# Tuning a minibinder along the strand of a DUF6894 protein

The target was a DUF6894 domain-containing protein from Alphaproteobacteria, possibly just one domain of the full protein. Its binding site combined a beta strand with a neighbouring helical surface.

Target sequence: MPRYYFDAYDQSDLTRDEEGIHCDLRSEIQERAIDALPDMARDALPNGPNHDFRIQVRDESDRVVFRATLTLTSEWFEGGPAR

Starting minibinder, 64 residues: MSKATLILSQTDIMEGEYAEVKIDDDGNILEEIDESFDDDDELYERIPEDFLKIAYEVVEILNQ

Backbone model:
Amino acid sequence: MPRYYFDAYDQSDLTRDEEGIHCDLRSEIQERAIDALPDMARDALPNGPNHDFRIQVRDESDRVVFRATLTLTSEWFEGGPAR
Amino acid sequence: MSKATLILSQTDIMEGEYAEVKIDDDGNILEEIDESFDDDDELYERIPEDFLKIAYEVVEILNQ
Repeated sequence: MPRYYFDAYDQSDLTRDEEGIHCDLRSEIQERAIDALPDMARDALPNGPNHDFRIQVRDESDRVVFRATLTLTSEWFEGGPAR
Repeated sequence: MSKATLILSQTDIMEGEYAEVKIDDDGNILEEIDESFDDDDELYERIPEDFLKIAYEVVEILNQ
């Protein structure tokens, strides 16, 4: 009977989950949170050199119990002078 | 020539567990951090496989 809420952050843009999902297993929470990250990336990338995605899972008491993040960082071999 | 690095992490707040993997856009593992409790010896296998699978999907998106 536990219900968990999967809030999604795309950079600073929060989409709060108000419906929630019944999960009986800790592995279901982990799987759903982690599996959401590539879907968000598919919808938003490419979009600049850096992008952060985060899923925060709350229980019915609004306590955060799990968090998954995906951070994209682009590095370029340029900038400083050669020695 | 640009290179992209992906950092995938998870935090189980109830268990106080943290795992992180950093991979490049070719799928090579650059760093691995795992502070999970080791009362289940299979945790490393599950966490790395799940992270690598997800990270490879994102690498495919970046390389389209």

The binder's first strand paired with the target strand running from V65 to E75 through backbone hydrogen bonds. Its second helix rested against target residues I34, P38, A41 and R42, and binder D12 formed a salt bridge with target R26.

All structures and binding effects here are a prediction model's presumably reasonable guesses, not measurements.

## 1. S2L/I7V

Relative to the starting design, S2L/I7V made a far poorer predicted binder. Binder S2 had rested against target W76, while I7, in the first strand, shared backbone hydrogen bonding with target T71. The model could not place the variant with confidence. Valine usually suits strands and keeps the same backbone groups, so the contacts did not explain this large loss.

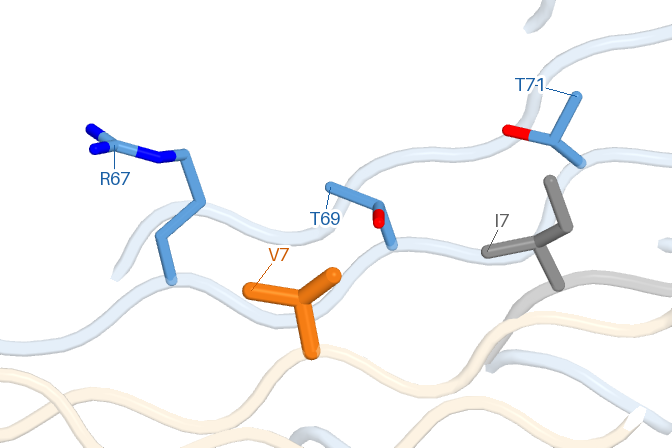
I7V laid onto the earlier pose near target R67, T69 and T71, with the old side chain gray, the new one orange and target residues blue. These views use one predicted model apiece and draw its polar contacts as dashes; the discussion ignores those that don't recur across predictions.

## 2. T11D/D12V

Variant T11D/D12V behaved as a severely compromised binder in the prediction. In the binder's strand, T11 had paired with the backbone of target R67, and D12 had touched target F66 while bridging to R26. No reliable pose emerged. Valine cannot form that salt bridge, and aspartate is a poorer strand former than threonine, so either mutation could have hurt.

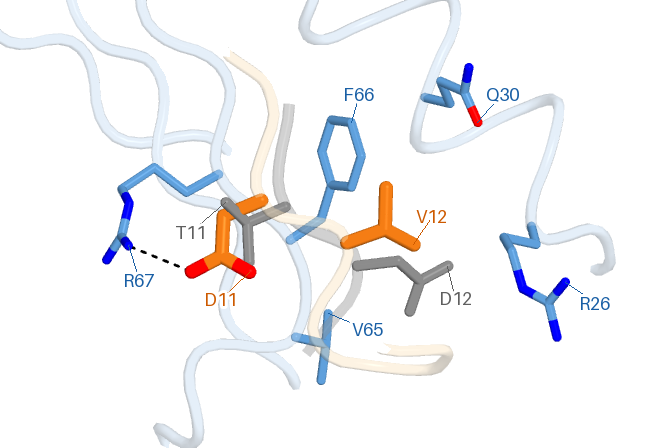
T11D and D12V beside target R26, Q30, V65, F66 and R67.

## 3. S2H/K3N

At the binder's N-terminus, S2H/K3N sharply weakened predicted binding. Binder S2 had lain against target W76 and K3 had paired with the backbone of target E75, but the variant's placement was uncertain. Asparagine's low preference for strands may have loosened this end, though its effect could not be separated from the histidine's.

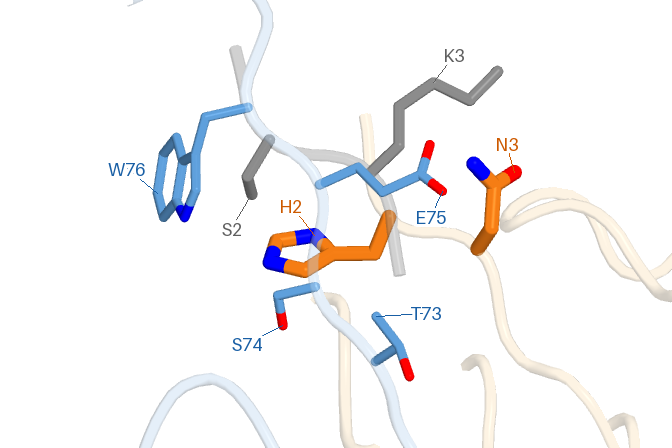
S2H and K3N overlaid on the earlier pose, alongside target T73 to W76.

## 4. S2D/E15Y

S2D/E15Y amounted to a neutral change for predicted binding. Binder D2 only grazed target E75 and W76, while Y15, in the loop after the first strand, leaned on target R26 as glutamate had. Binder Q10 gained a hydrogen bond to target Q30, and L6 lost contact with target L70. These shifts may have cancelled out, and the starting design stayed.

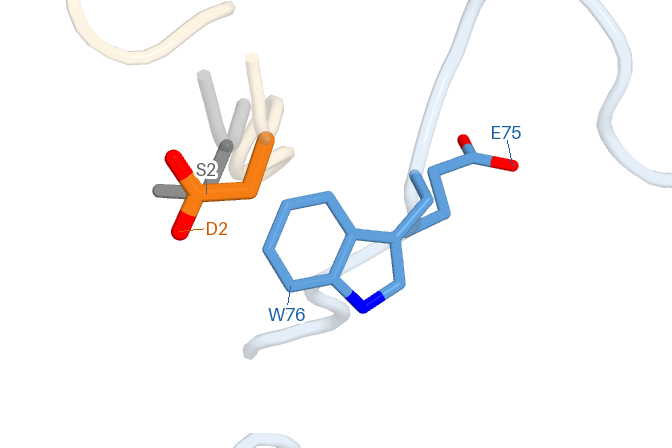
S2D next to target E75 and W76.

## 5. S2Q/A4K

The model said S2Q/A4K left the interface about as strong as before. Binder Q2 reached target S74 as well as W76, and K4 settled against target L72, which alanine had hardly reached. Binder M1 also gained a backbone hydrogen bond with target F77. The extra contacts brought no clear benefit, and neither mutation was kept.

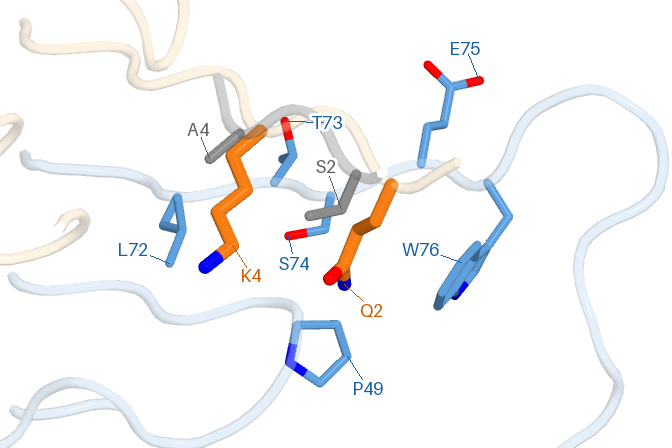
S2Q and A4K with target P49 and L72 to W76.

## 6. K3Y/T5L/S9Y

The binder bearing K3Y/T5L/S9Y was predicted to stick far worse than the starting design. These strand positions had paired with the backbones of target E75, T73 and T69, and S9 made an additional hydrogen bond to T69. Replacing small polar side chains with bulky ones opposite the threonines may have been costly, but there was no dependable pose to show it.

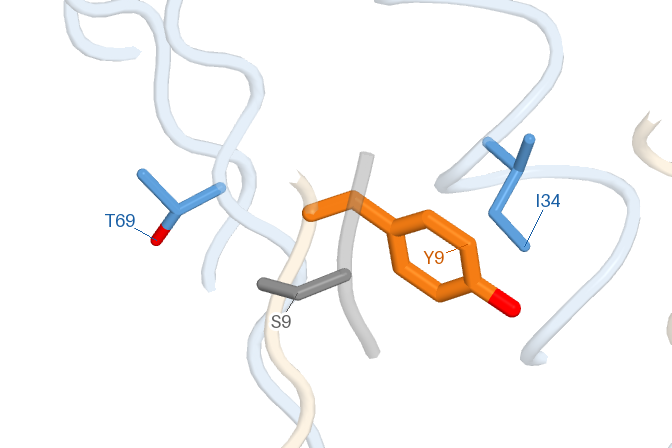
S9Y near target I34 and T69.

## 7. K3Y/I13F/E15T

Compared with the starting design, K3Y/I13F/E15T made a better predicted binder. Binder Y3 preserved the backbone pairing with target E75. In the loop, F13 kept isoleucine's contacts with target V64 and V65, including the backbone hydrogen bond, and extended to F66 and R67. T15 largely let go of target R26.

The aromatic ring's wider coverage was a plausible source of the gain, although no mutation was tested alone. All three were carried forward.

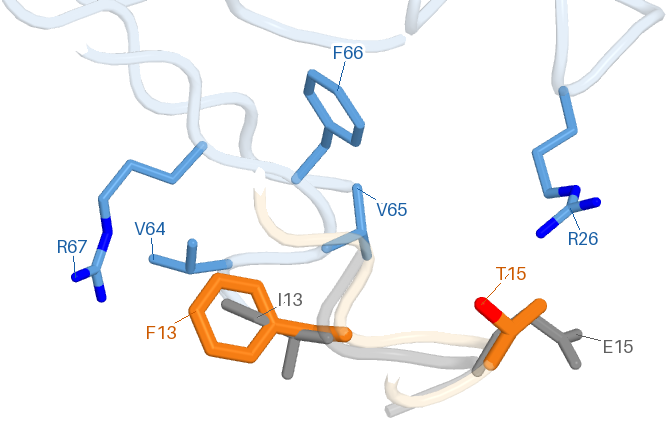
I13F and E15T beside target R26 and V64 to R67.

## 8. M1S/M14E/E20R

Variant M1S/M14E/E20R was modelled as a much weaker binder than design 7. Binder M1 had only brushed target E75 and W76, M14 had lain against target R26 and V65, and E20, in the second strand, had no stable target contact. The variant could not be placed reliably. Putting a charge beside nonpolar V65 was one possible cause, and the charge reversal within the binder another.

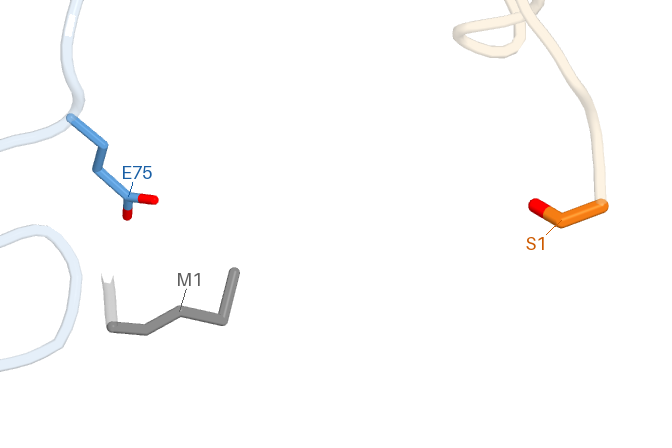
M1S superimposed on the earlier pose near target E75.

## 9. I7V/D50E/I54P

Spanning the binder's first strand and second helix, I7V/D50E/I54P greatly weakened computed binding. Binder I7 had paired with target T71, D50 had no lasting contact, and I54 had covered target I34, D35 and P38. No trustworthy pose remained. Proline was the likeliest culprit on chemical grounds, since it lacks the backbone NH used in helical hydrogen bonding.

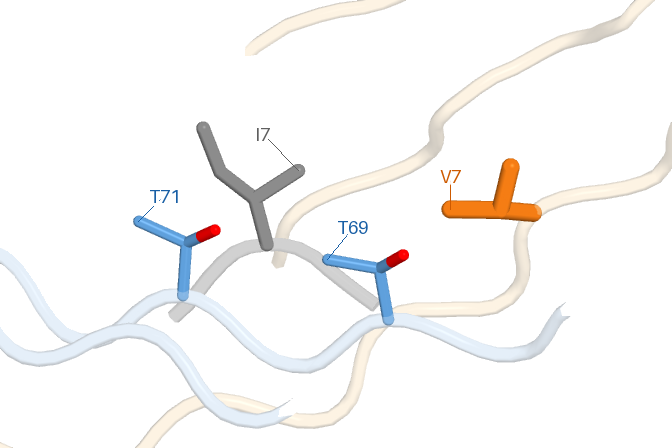
I7V laid onto the earlier pose opposite target T69 and T71.

## 10. Q10Y/F13I/T15E

Q10Y/F13I/T15E counted as a downgrade to predicted binding. In the binder's strand, Y10 kept contact with target F66 and added A68. The other two mutations restored the starting loop: I13 gave up target F66 and R67, while E15 formed a salt bridge with target R26. The result fitted the idea that phenylalanine was useful at position 13, though Y10 may have contributed to the loss. A new salt bridge was no guarantee of progress.

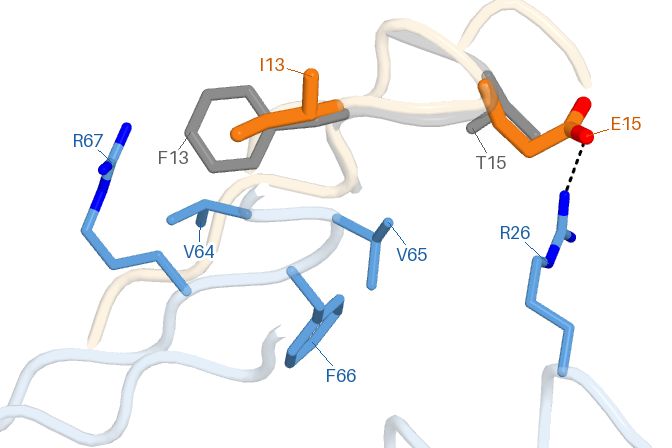
F13I and T15E with target R26 and V64 to R67.

## 11. M1S/F51L

According to the model, M1S/F51L strengthened the interface. Binder S1 made a backbone hydrogen bond with target F77, while L51, in the second helix, drew back from target I34, where phenylalanine had packed. Binder Q10 gained a hydrogen bond to target Q30, and E57 gained contact with target P38. The smaller leucine may have let the helix settle differently, but the credit could not be divided. Both mutations joined the best design so far.

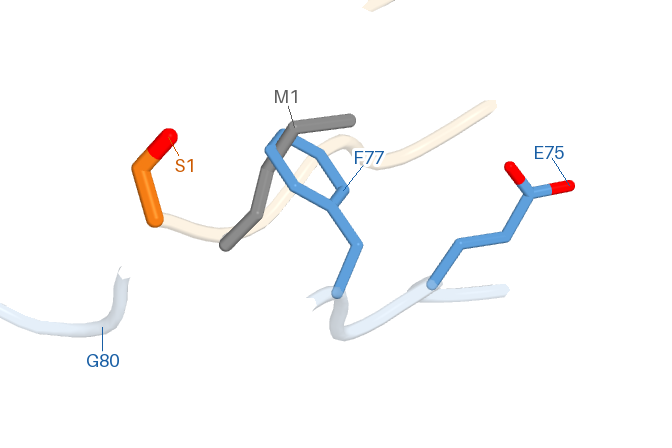
M1S near target E75, F77 and G80.

## 12. S2L/M14E

The binder carrying S2L/M14E was expected to stick worse than design 11. Binder L2 touched target W76 just as serine had, whereas E14 kept target V65 but lost R26, despite their opposite charges. Binder Q10 lost its hydrogen bond to target Q30, and I61 lost contact with target A41. Both designs containing M14E had now fallen back, suggesting that methionine's flexible, nonpolar chain suited this loop better.

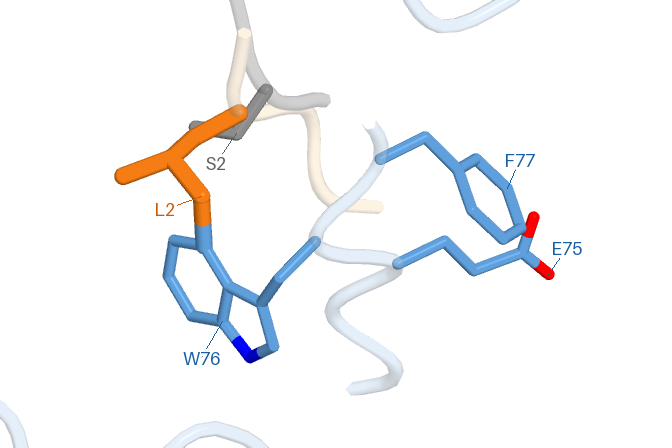
S2L beside target E75, W76 and F77.

## 13. I7V/I54A

Relative to the best design so far, I7V/I54A gave a better predicted binder. Binder V7 maintained the backbone pairing with target T71, and A54 kept target P38 while releasing I34. Binder Q10 and D50 now touched I34 instead, and the hydrogen bond to target Q30 passed from Q10 to D12.

A small, helix-friendly alanine may have made room for that rearrangement. Valine's presence here also showed that I7V was not always harmful, pointing further toward proline in design 9. Both mutations were kept.

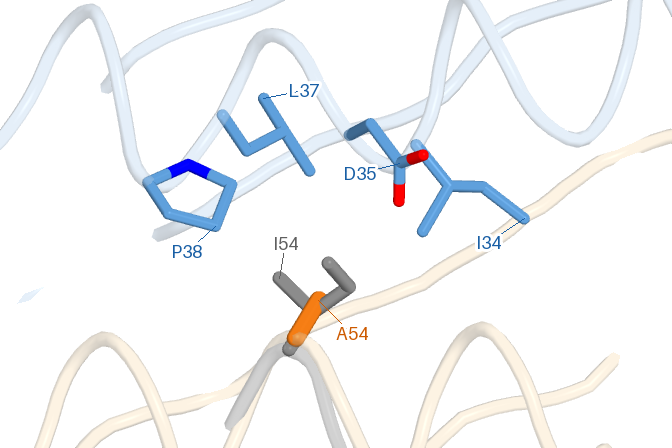
I54A facing target I34, D35, L37 and P38.

## 14. S2L/L6A/I61V

In the prediction, variant S2L/L6A/I61V behaved much like design 13. Binder L2 lay against target S74 and W76, while A6 retained only a faint trace of leucine's contact with target L70 and L72. In the helix, V61 held target A41 and R42 but lost P38. Either the trimmed side chains had bulk to spare or L2 compensated. The mutations were not adopted.

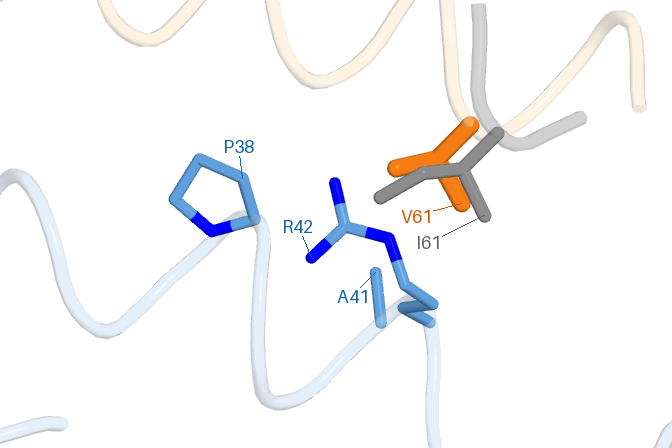
I61V beside target P38, A41 and R42.

## 15. A4K/Q10M

Within the binder's first strand, A4K/Q10M left predicted binding about where it was. Binder K4 reached target L72, and M10 touched target Q30 in addition to I34 and F66. Binder D50 took over the hydrogen bond to Q30 from D12, leaving both target I34 and the like-charged E31. This looked like an even trade, and design 13 stayed.

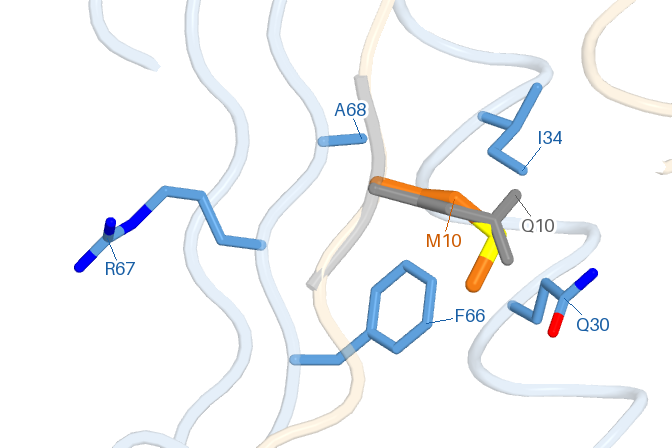
Q10M among target Q30, I34, F66, R67 and A68.

## 16. S2L/A4K

S2L/A4K came out as a neutral change for modelled binding. The longer binder side chains turned glancing contacts into fuller ones, L2 with target S74 and W76, and K4 with target L72. Binder Y3 also met target F77. As in design 5, more packing at this end seemed to add little, and the pair was set aside.

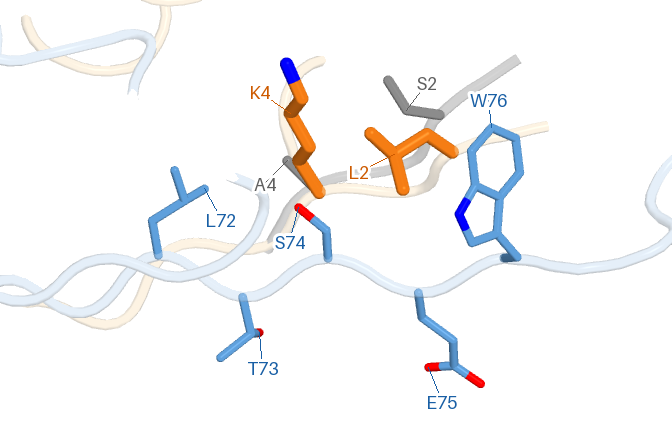
S2L and A4K along target L72 to W76.

## 17. S9T/S36K

The model said S9T/S36K left binding essentially unchanged. Binder T9 kept both the backbone pairing and the additional hydrogen bond with target T69, presumably because threonine, like serine, carries a hydroxyl. Position 36, in a binder loop, made no steady target contact with either side chain. Design 13 remained the best design so far.

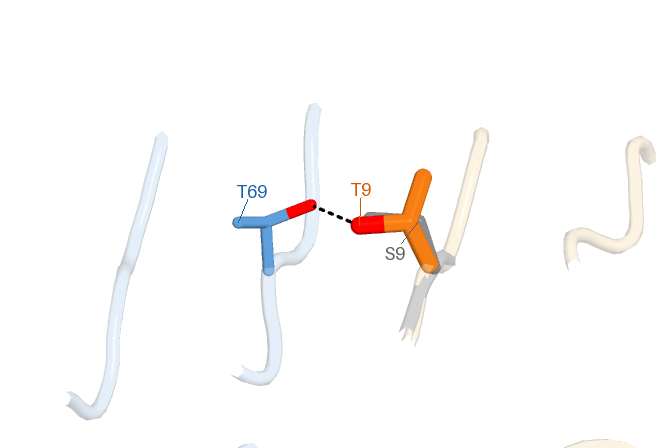
S9T opposite target T69.

## 18. S9K/D12I/L62M

The binder bearing S9K/D12I/L62M was predicted to stick far worse than design 13. Binder K9 kept the backbone pairing with target T69 but lost the additional hydrogen bond. I12 touched target R26 and F66, yet could offer neither aspartate's salt bridge to R26 nor its hydrogen bond to Q30.

The missing polar contacts probably outweighed the gains, which included binder M62, in the helix, meeting target L72 and binder E17 forming its own salt bridge with R26.

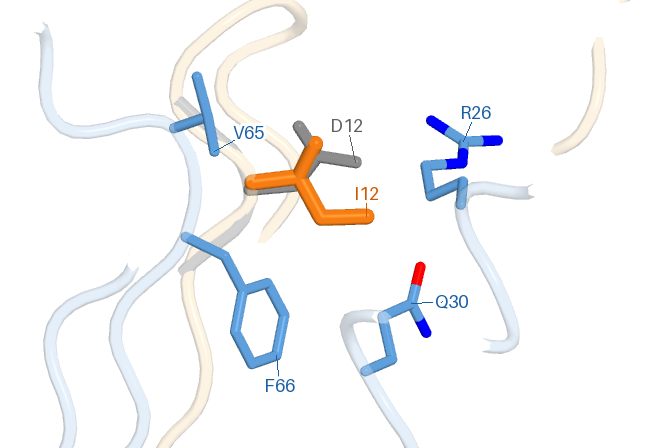
D12I near target R26, Q30, V65 and F66.

## 19. D12L/V58Y

Against the best design so far, D12L/V58Y made a far poorer predicted binder. Binder D12 had engaged target R26, Q30 and F66, and V58, in the helix, had sat against target P38 and L70. The model found no convincing placement for the variant. Leucine removed the charge at position 12, and tyrosine may have been too large for valine's space, so either could have been responsible.

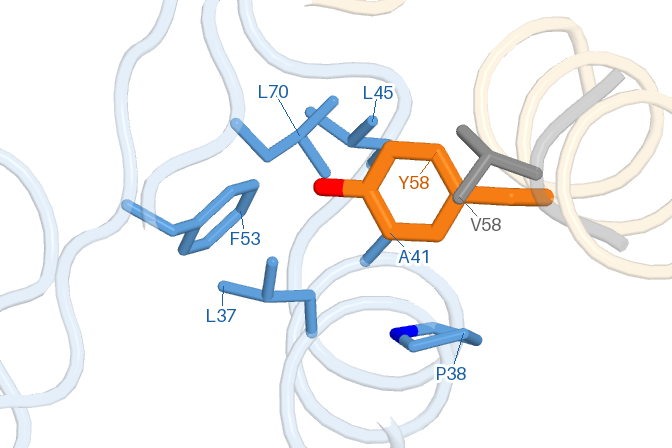
V58Y overlaid on the earlier pose among target L37, P38, A41, L45, F53 and L70.

## What this target wants from a binder

Design 13 was the best overall, with a confidently modelled interface and far better predicted binding than the start. It carried M1S/K3Y/I7V/I13F/E15T/F51L/I54A.

Final sequence: SSYATLVLSQTDFMTGEYAEVKIDDDGNILEEIDESFDDDDELYERIPEDLLKAAYEVVEILNQ

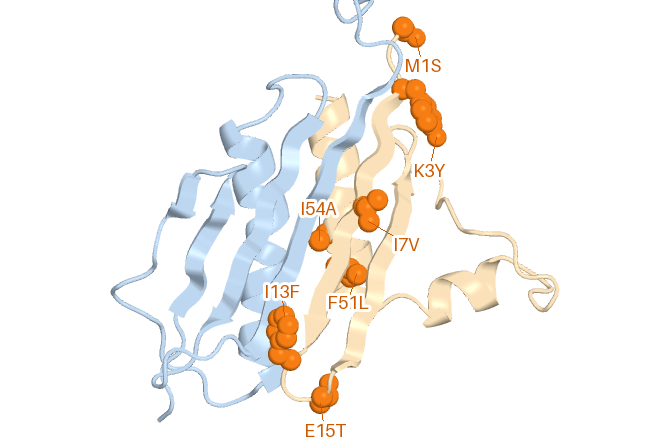
The final complex, with the target pale blue, the binder pale orange and side chains that differ from the start as orange spheres.

The predictions favored a binder strand whose positions 3, 5, 7, 9 and 11, followed by loop position 13, paired with the target backbone from E75 to V65. Along it, they favored a small hydroxyl side chain at 9 for target T69, aspartate at 12 for target R26 and Q30, and phenylalanine at 13 and methionine at 14 around target V65. Binder L6 and L8 covered target L70, although one design tolerated alanine at 6. Glutamine or methionine served at 10, against target I34 and F66.

In the binder's second helix, the favored arrangement put alanine at 54 and modest nonpolar side chains at 58 and 61 around target P38. Extra packing from positions 2 and 4 brought no clear predicted gain.

The predictions argued against nonpolar replacements for binder D12, large side chains at 9, glutamate at 14, proline at 54 and possibly tyrosine at 58 or poor strand formers at 3 and 11. Because every design combined mutations, each of these preferences remains an inference.